Reading an antibody interface on bacterial acylphosphatase

A tryptophan on a helix, next to a stretch of beta strands, is the landmark of this site on bacterial acylphosphatase. The binder is an antibody Fv with a heavy and a light chain. All structures and binding effects described here are computed, and none is measured.

Target sequence: MTTAIHCLVRGQVQGVGYRAWCQGEAVTRGLSGWVRNRQSGDVETVLAGPSDIVNEMLAALWSGPAGASVSAVEGTPTEERPRGDFHVRPTV

Starting design: VH: QVQLVQSGAEVKKPGASVKVSCKASGYTFTSYMMHWVRQAPGQGLEWMGRIIPKSGNTKYAPRLQDRVTMTRDTSTSTVYMELSSLRSEDTAVYYCARLLYFGIDYWGQGTTVTVSS VL: DVVMTQSPLSLPVTLGQPASISCKSSQSLSYMNGSAFLNWFQQRPGQSPRRLIYWASYRVSGVPDRFSGSGSGTDFTLKISRVEAEDVGVYYCMQNSREPFTFGQGTRLEIK

Structure prediction before any mutation:
């Protein structure tokens, strides 16, 4: 089963290499989607792929790269259907 | 078929430590995090924390953070939960669980730990 | 911590009749008007818990369709359309949006 999750990662998650780390983890798992910083200080991501793999990636978001301090990982199913690669998007 | 098999019941005195094991089979051990949940007699469920077996990274419930340690051995597909400085209120059934954010979950059979003076 | 409050704590039900269990969270579990990280578990007597519902309303594969979940924000409901003898047990809501993950107190469902 394929699924797509829109997710917000809260905590000390910007300025610590989180987006690059997230992209690397998603690519290793074969996931489609994207990650970006929000001006709020959160990291925003869409993860799309096989349900078991998306579940694994959601758990990994709690770790982050060295230097990250994650306090929440919150998300919902999304109708967005990213295709192909996993991209870093501009901050909004 | 996914199975989580836990070590047997333990009886401990206050101040001692206990280490419960949970052996996983039927799936790729390092791909999924493992949670520990306990249930005191006649009471509800309490999340204790979780471990990511690939890296060994852990997160613990703040209430237990100074007394709980979770480890794993990837060569035996086994996670461990150690609780120190035991008190009578630590008497409970301790479960390991592979809890995904969505979809089916798997639980161990539970390990009864009794702390009695 | 997010406090999860269930009602009722004890629920005697006649076989074949509907049952409804409420769960309220101390903080909103919904973000951007989507599914919340809210789960329902069943624990039959003498057994480990098992998940029935995730994301407030999605049924786990293999769970009978008489079980349904609904709700958003701080208010969530588990419904059983027609209670069967095998439904006896304790039901827990649980949030996994924010650590520490927290459970409701449980609702004991009994056949009267």
């Amino acid at each position: 089963m394929t699924t797509a999750i829109h997710c917000l990662v809260r905590g000390q998650v910007q300025g610590v290499g989180y987006r690059a780390w997230c992209q690397g983890e998603a690519v290793t798992r074969g996931l489609s989607g994207w990650v970006r910083n929000r001006q709020s200080g959160d990291v925003e991501t869409v993860l799309a792929g096989p349900s078991d793999i998306v579940n694994e990636m959601l758990a990994a978001l709690w770790s982050g790269p060295a230097g990250a301090s994650v306090s929440a990982v919150e998300g919902t199913p999304t109708e967005e259907r990213p295709r192909g690669d996993f991209h870093v998007r501009p901050t909004v | 078929q996914v199975q989580l098999v836990q070590s047997g019941a333990e009886v401990k005195k206050p101040g001692a430590s206990v280490k419960v094991s949970c052996k996983a089979s039927g799936y790729t051990f390092t791909s999924y995090m493992m949670h520990w949940v306990r249930q005191a007699p006649g009471q509800g469920l309490e999340w204790m924390g979780r471990i990511i077996p690939k890296s060994g990274n852990t997160k613990y419930a703040p209430r237990l953070q100074d007394r709980v340690t979770m480890t794993r051995d990837t060569s035996t597909s086994t996670v461990y939960m150690e609780l120190s400085s035991l008190r009578s209120e630590d008497t409970a059934v301790y479960y390991c669980a592979r809890l995904l954010y969505f979809g089916i979950d798997y639980w161990g059979q539970g390990t009864t730990v009794t702390v009695s003076s | 911590d997010v406090v999860m409050t269930q009602s009722p704590l004890s629920l005697p039900v006649t076989l074949g009749q509907p049952a409804s269990i409420s769960c309220k969270s101390s903080q909103s579990l919904s973000y951007m008007n989507g599914s919340a990280f809210l789960n329902w578990f069943q624990q039959r007597p003498g057994q480990s818990p098992r998940r029935l519902i995730y994301w407030a309303s999605y049924r786990v594969s293999g769970v009978p369709d008489r079980f349904s979940g609904s709700g958003s924000g701080t208010d969530f409901t588990l419904k059983i359309s027609r209670v069967e003898a095998e439904d006896v047990g304790v039901y827990y809501c649980m949030q996994n949006s924010r650590e520490p993950f927290t459970f409701g107190q449980g609702t004991r469902l009994e056949i009267k």

Numbering is sequential along each chain, not by an antibody scheme. Binder residues are labelled heavy or light, and unlabelled residues belong to the target. Each design is made from, and compared with, the best so far, called the parent.

Design 1. The heavy chain takes Y to R at position 32 and F to H at position 102. The tyrosine rests on D52, while the phenylalanine, in CDR-H3, lies against T3, S51, V54, N55 and L58. The result is a large predicted loss. No reliable complex emerges, and neither mutation can be blamed alone.

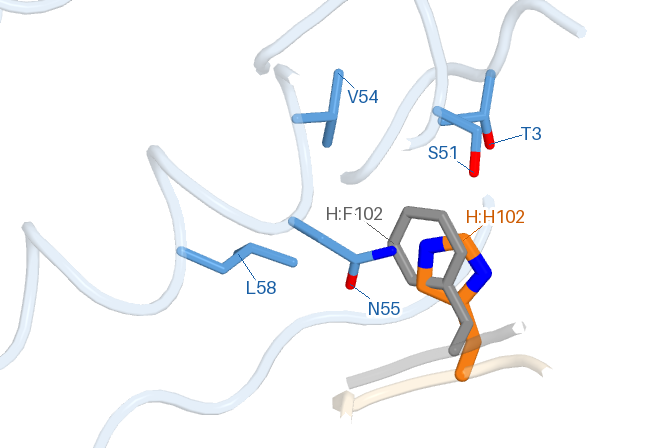
Heavy F to H at position 102 near T3, S51, V54, N55 and L58, with the old side chain gray, the new one orange and target residues blue. Each close-up shows one of several predicted models, with close polar atoms joined by dashes; the text counts only contacts that most of the models share.

Design 2. Heavy M to V at position 33 accompanies light S to A at position 97. The methionine touches A59, and the serine hydrogen-bonds to E74. Computed binding goes down. The binder's placement is uncertain, but valine's shorter reach or alanine's missing hydroxyl could be responsible.

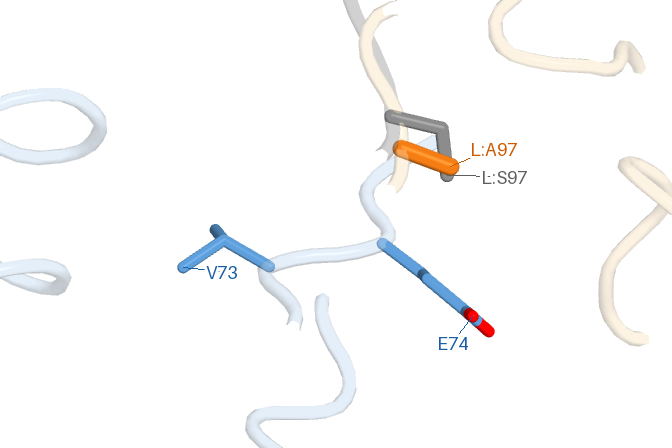
Light S to A at position 97, beside V73 and E74.

Design 3. The light chain takes Y to V at position 58, which contacts P77, and R to N at position 98, which forms a salt bridge with E74. This is a much poorer predicted binder, with no dependable structure. Losing the charge pair or the ring against proline may explain it.

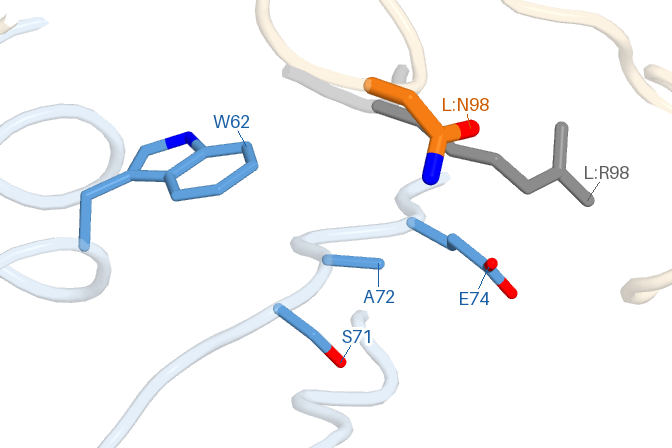
Light R to N at position 98, with W62, S71, A72 and E74.

Design 4. Two phenylalanines change: heavy F to S at position 102, on the patch around N55, and light F to L at position 37, over G75. The design is inferior by the score and cannot be placed with confidence. Reduced aromatic packing at either spot is a possible cause.

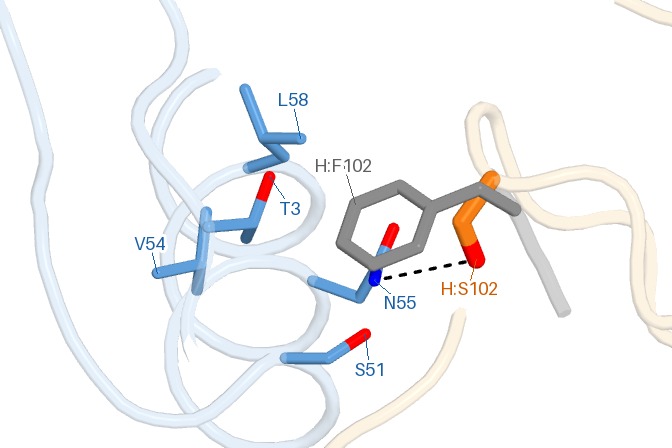
Heavy F to S at position 102, facing T3, S51, V54, N55 and L58.

Design 5. The heavy chain takes N to L at position 57, which hydrogen-bonds to S63, and L to Q at position 100, which touches N55. Computed binding is about level, so the parent stays. Both new side chains pack against the same partners, suggesting some tolerance for changes in polarity.

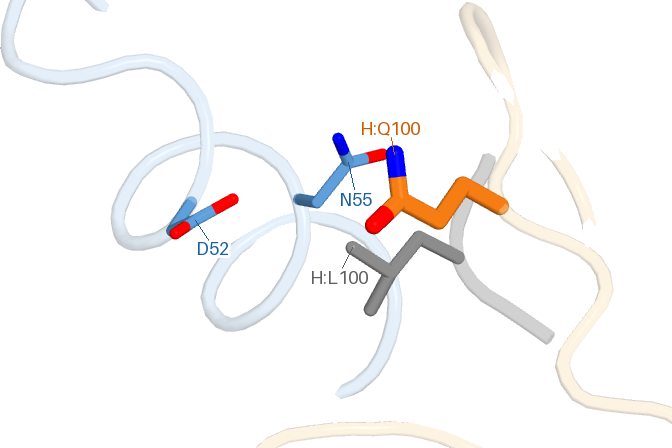
Heavy L to Q at position 100, near D52 and N55.

Design 6. The only mutation is light S to G at position 35, in CDR-L1, where serine grazes G75, T76 and P77. A large predicted loss follows, without a trustworthy pose. Such faint contacts hardly explain this, although glycine may make the loop too flexible.

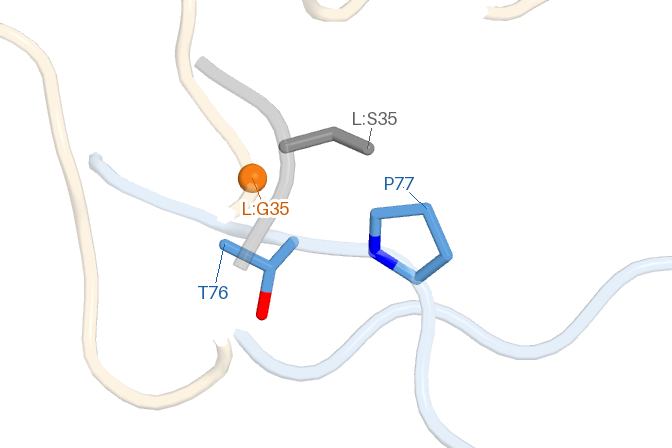
Light S to G at position 35, beside T76 and P77.

Design 7. Heavy Y to V at position 101 joins light R to G at position 98. The tyrosine contacts N55, L58 and W62, hydrogen-bonding to the tryptophan, and the arginine pairs with E74. This design is a poorer predicted binder. Its contacts are unresolved, but both replacements are probably too short to reach the old partners.

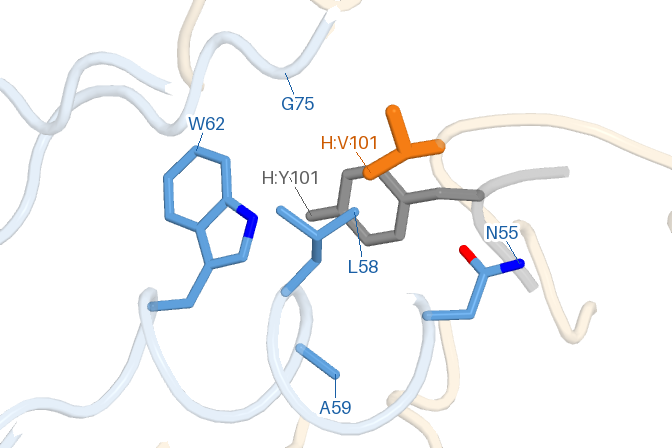
Heavy Y to V at position 101, among N55, L58, A59, W62 and G75.

Design 8. The mutations are heavy S to K at position 31, where serine brushes E56, and light Y to K at position 31, where tyrosine rests on L8. Computed binding goes down, and no pose is convincing. A charge beside nonpolar L8 may be costly, though the lysines are not tested separately.

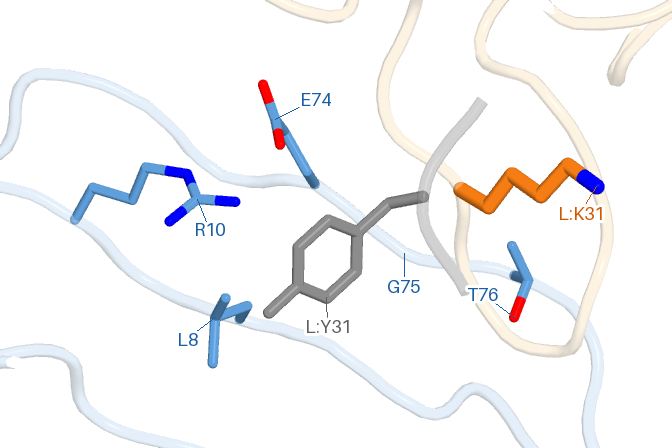
Light Y to K at position 31, laid onto the parent's pose near L8, R10, E74, G75 and T76.

Design 9. Light S to Y at position 35 replaces the serine that skims G75, T76 and P77. The predicted gain is large, and this becomes the parent. The ring packs against T76 and P77, while heavy Y101 gains a hydrogen bond to the V73 backbone and loses one to N55. Aromatic rings suit proline, so tyrosine probably covers surface that serine and glycine leave bare.

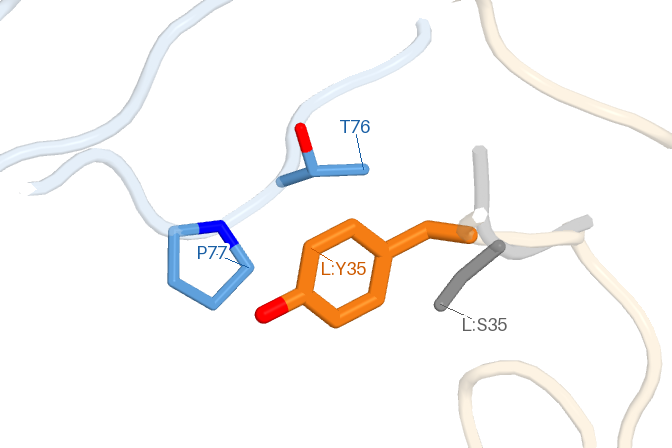
Light S to Y at position 35 against T76 and P77, with the old binder laid onto the new pose.

Design 10. The light chain takes Y to Q at position 31 and F to N at position 37. In the new parent, the tyrosine contacts H6, L8, E74 and T76, and the phenylalanine covers E74 through T76. Predicted binding is essentially unchanged, and the parent is kept. Glutamine hydrogen-bonds to the E74 backbone and asparagine to the G75 backbone, so polar contacts may compensate for lost ring packing.

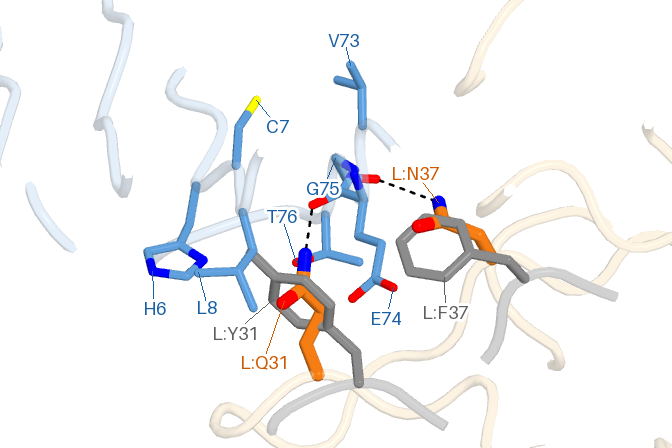
Light Y to Q at position 31 and F to N at position 37, along H6 to L8 and V73 to T76.

Design 11. Light E to Y at position 99 alters a CDR-L3 residue that leans on W62 and shares a backbone hydrogen bond with S71. The design is inferior by the score. Tyrosine still touches W62, but the S71 bond disappears, as do the light S97 bond to E74 and the light F101 packing on W62. The ring may unsettle neighbouring contacts.

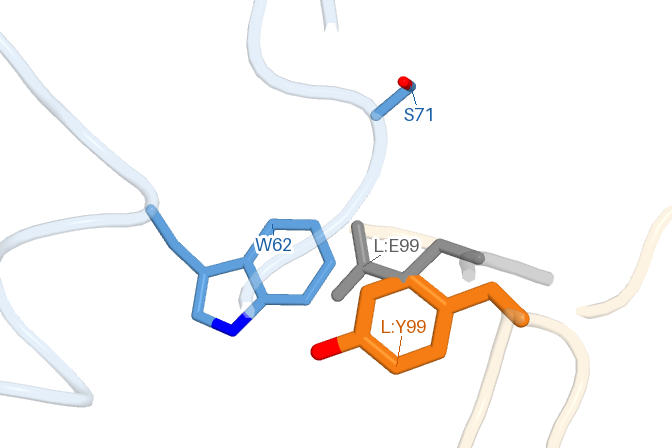
Light E to Y at position 99, beside W62 and S71.

Design 12. Heavy S to D at position 31 changes a CDR-H1 serine that now hydrogen-bonds to E56. The outcome is a predicted loss. Aspartate stays against E56 without that bond, and the two negative charges probably repel.

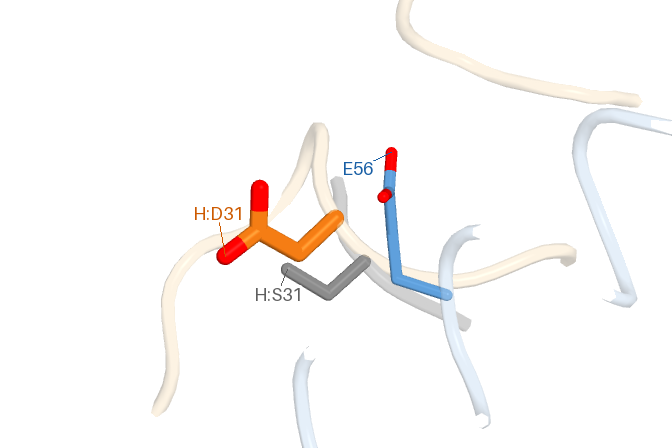
Heavy S to D at position 31, next to E56.

Design 13. The light chain takes Y to A at position 35, which covers T76 and P77, and E to M at position 99, which meets W62 and S71. Computed binding goes down sharply, leaving no credible pose. Removing the ring is a likely cause, given design 9, but methionine may contribute.

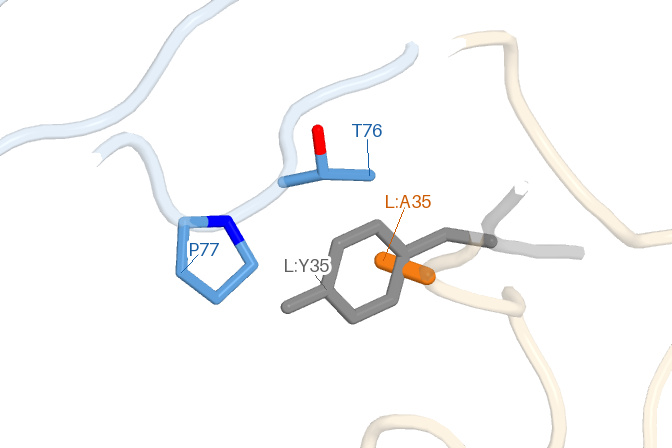
Light Y to A at position 35, with T76 and P77.

Design 14. Heavy L to N at position 100 comes with light V to D at position 60. The leucine touches N55, and the valine has no consistent target contact. Far superior by the score, this design becomes the parent. Asparagine only grazes N55 and aspartate finds no steady partner, while heavy T28 and heavy S31 gain hydrogen bonds to D52. The heavy chain may settle differently, but the mutated residues' own contacts do not explain the gain.

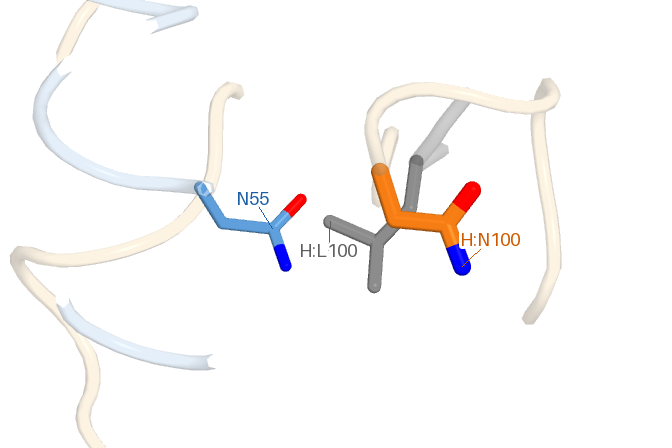
Heavy L to N at position 100, near N55.

Design 15. The light chain takes N to L at position 33, which hydrogen-bonds to T76, and E to F at position 99, which contacts W62 and S71. The result is a much poorer predicted binder. Phenylalanine keeps both contacts, but leucine lets go of T76, and light Y31 loses its bonds to the H6 and L8 backbone. Either the missing amide or the added ring could be at fault.

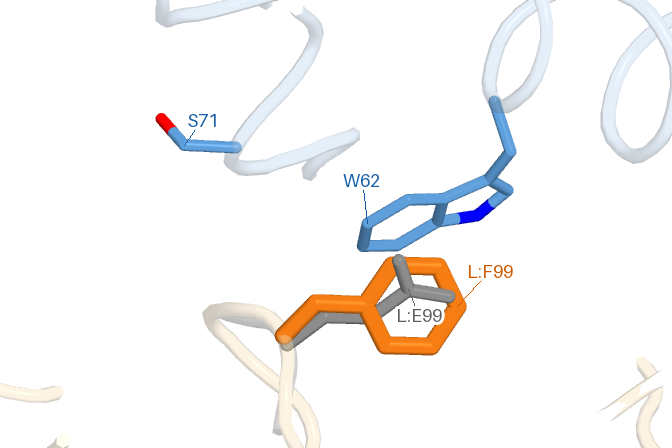
Light E to F at position 99, beside W62 and S71.

Design 16. The heavy chain takes L to Q at position 99 and F to E at position 102. Neither old residue contacts the target steadily in this parent. Computed binding goes up, and both mutations are kept. Glutamine just reaches W62 and glutamate has no regular partner, while heavy I52 gains packing on S63 and heavy Y101 on T3. The benefit may be indirect. Unlike in designs 1 and 4, the phenylalanine has no steady packing to lose.

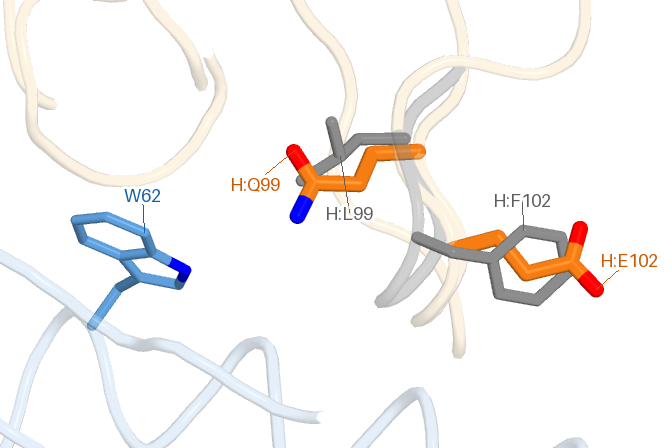
Heavy L to Q at position 99 and F to E at position 102, with W62.

Design 16 is the best overall and a far better predicted binder than the start. It carries light Y35, light D60, heavy Q99, heavy N100 and heavy E102, and its interface is modelled with confidence.

Final design: VH: QVQLVQSGAEVKKPGASVKVSCKASGYTFTSYMMHWVRQAPGQGLEWMGRIIPKSGNTKYAPRLQDRVTMTRDTSTSTVYMELSSLRSEDTAVYYCARQNYEGIDYWGQGTTVTVSS VL: DVVMTQSPLSLPVTLGQPASISCKSSQSLSYMNGYAFLNWFQQRPGQSPRRLIYWASYRDSGVPDRFSGSGSGTDFTLKISRVEAEDVGVYYCMQNSREPFTFGQGTRLEIK

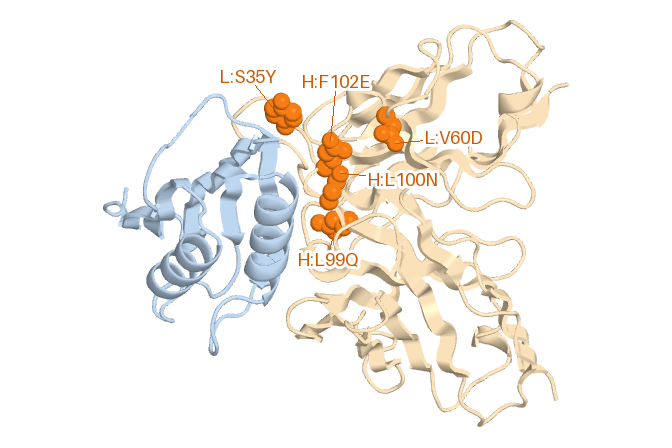
The whole final complex, with the target pale blue, the binder pale orange and side chains that differ from the start as orange spheres.

What does this target want from a binder? Along its strands, the predictions most clearly favor a tyrosine ring at light position 35, over T76 and P77. The favored interface also keeps small hydrogen-bonding side chains, light N33 at T76 and light S97 at E74, although neither is tested alone. Light Y31 and light F37 cover the adjoining surface, where a pair of amides serves about equally well.

On the helical side, the predictions favor keeping light E99 against W62 and S71, aromatic heavy Y101 against L58, heavy M33 against A59, and heavy S31 and heavy Y32 near the acidic D52 and E56. Polar residues suit heavy positions 99, 100 and 102 in the final arrangement, though that evidence comes from paired mutations. The predictions argue against very small residues at light position 35, aromatic or nonpolar replacements at light position 99, and a negative charge at heavy position 31, facing E56.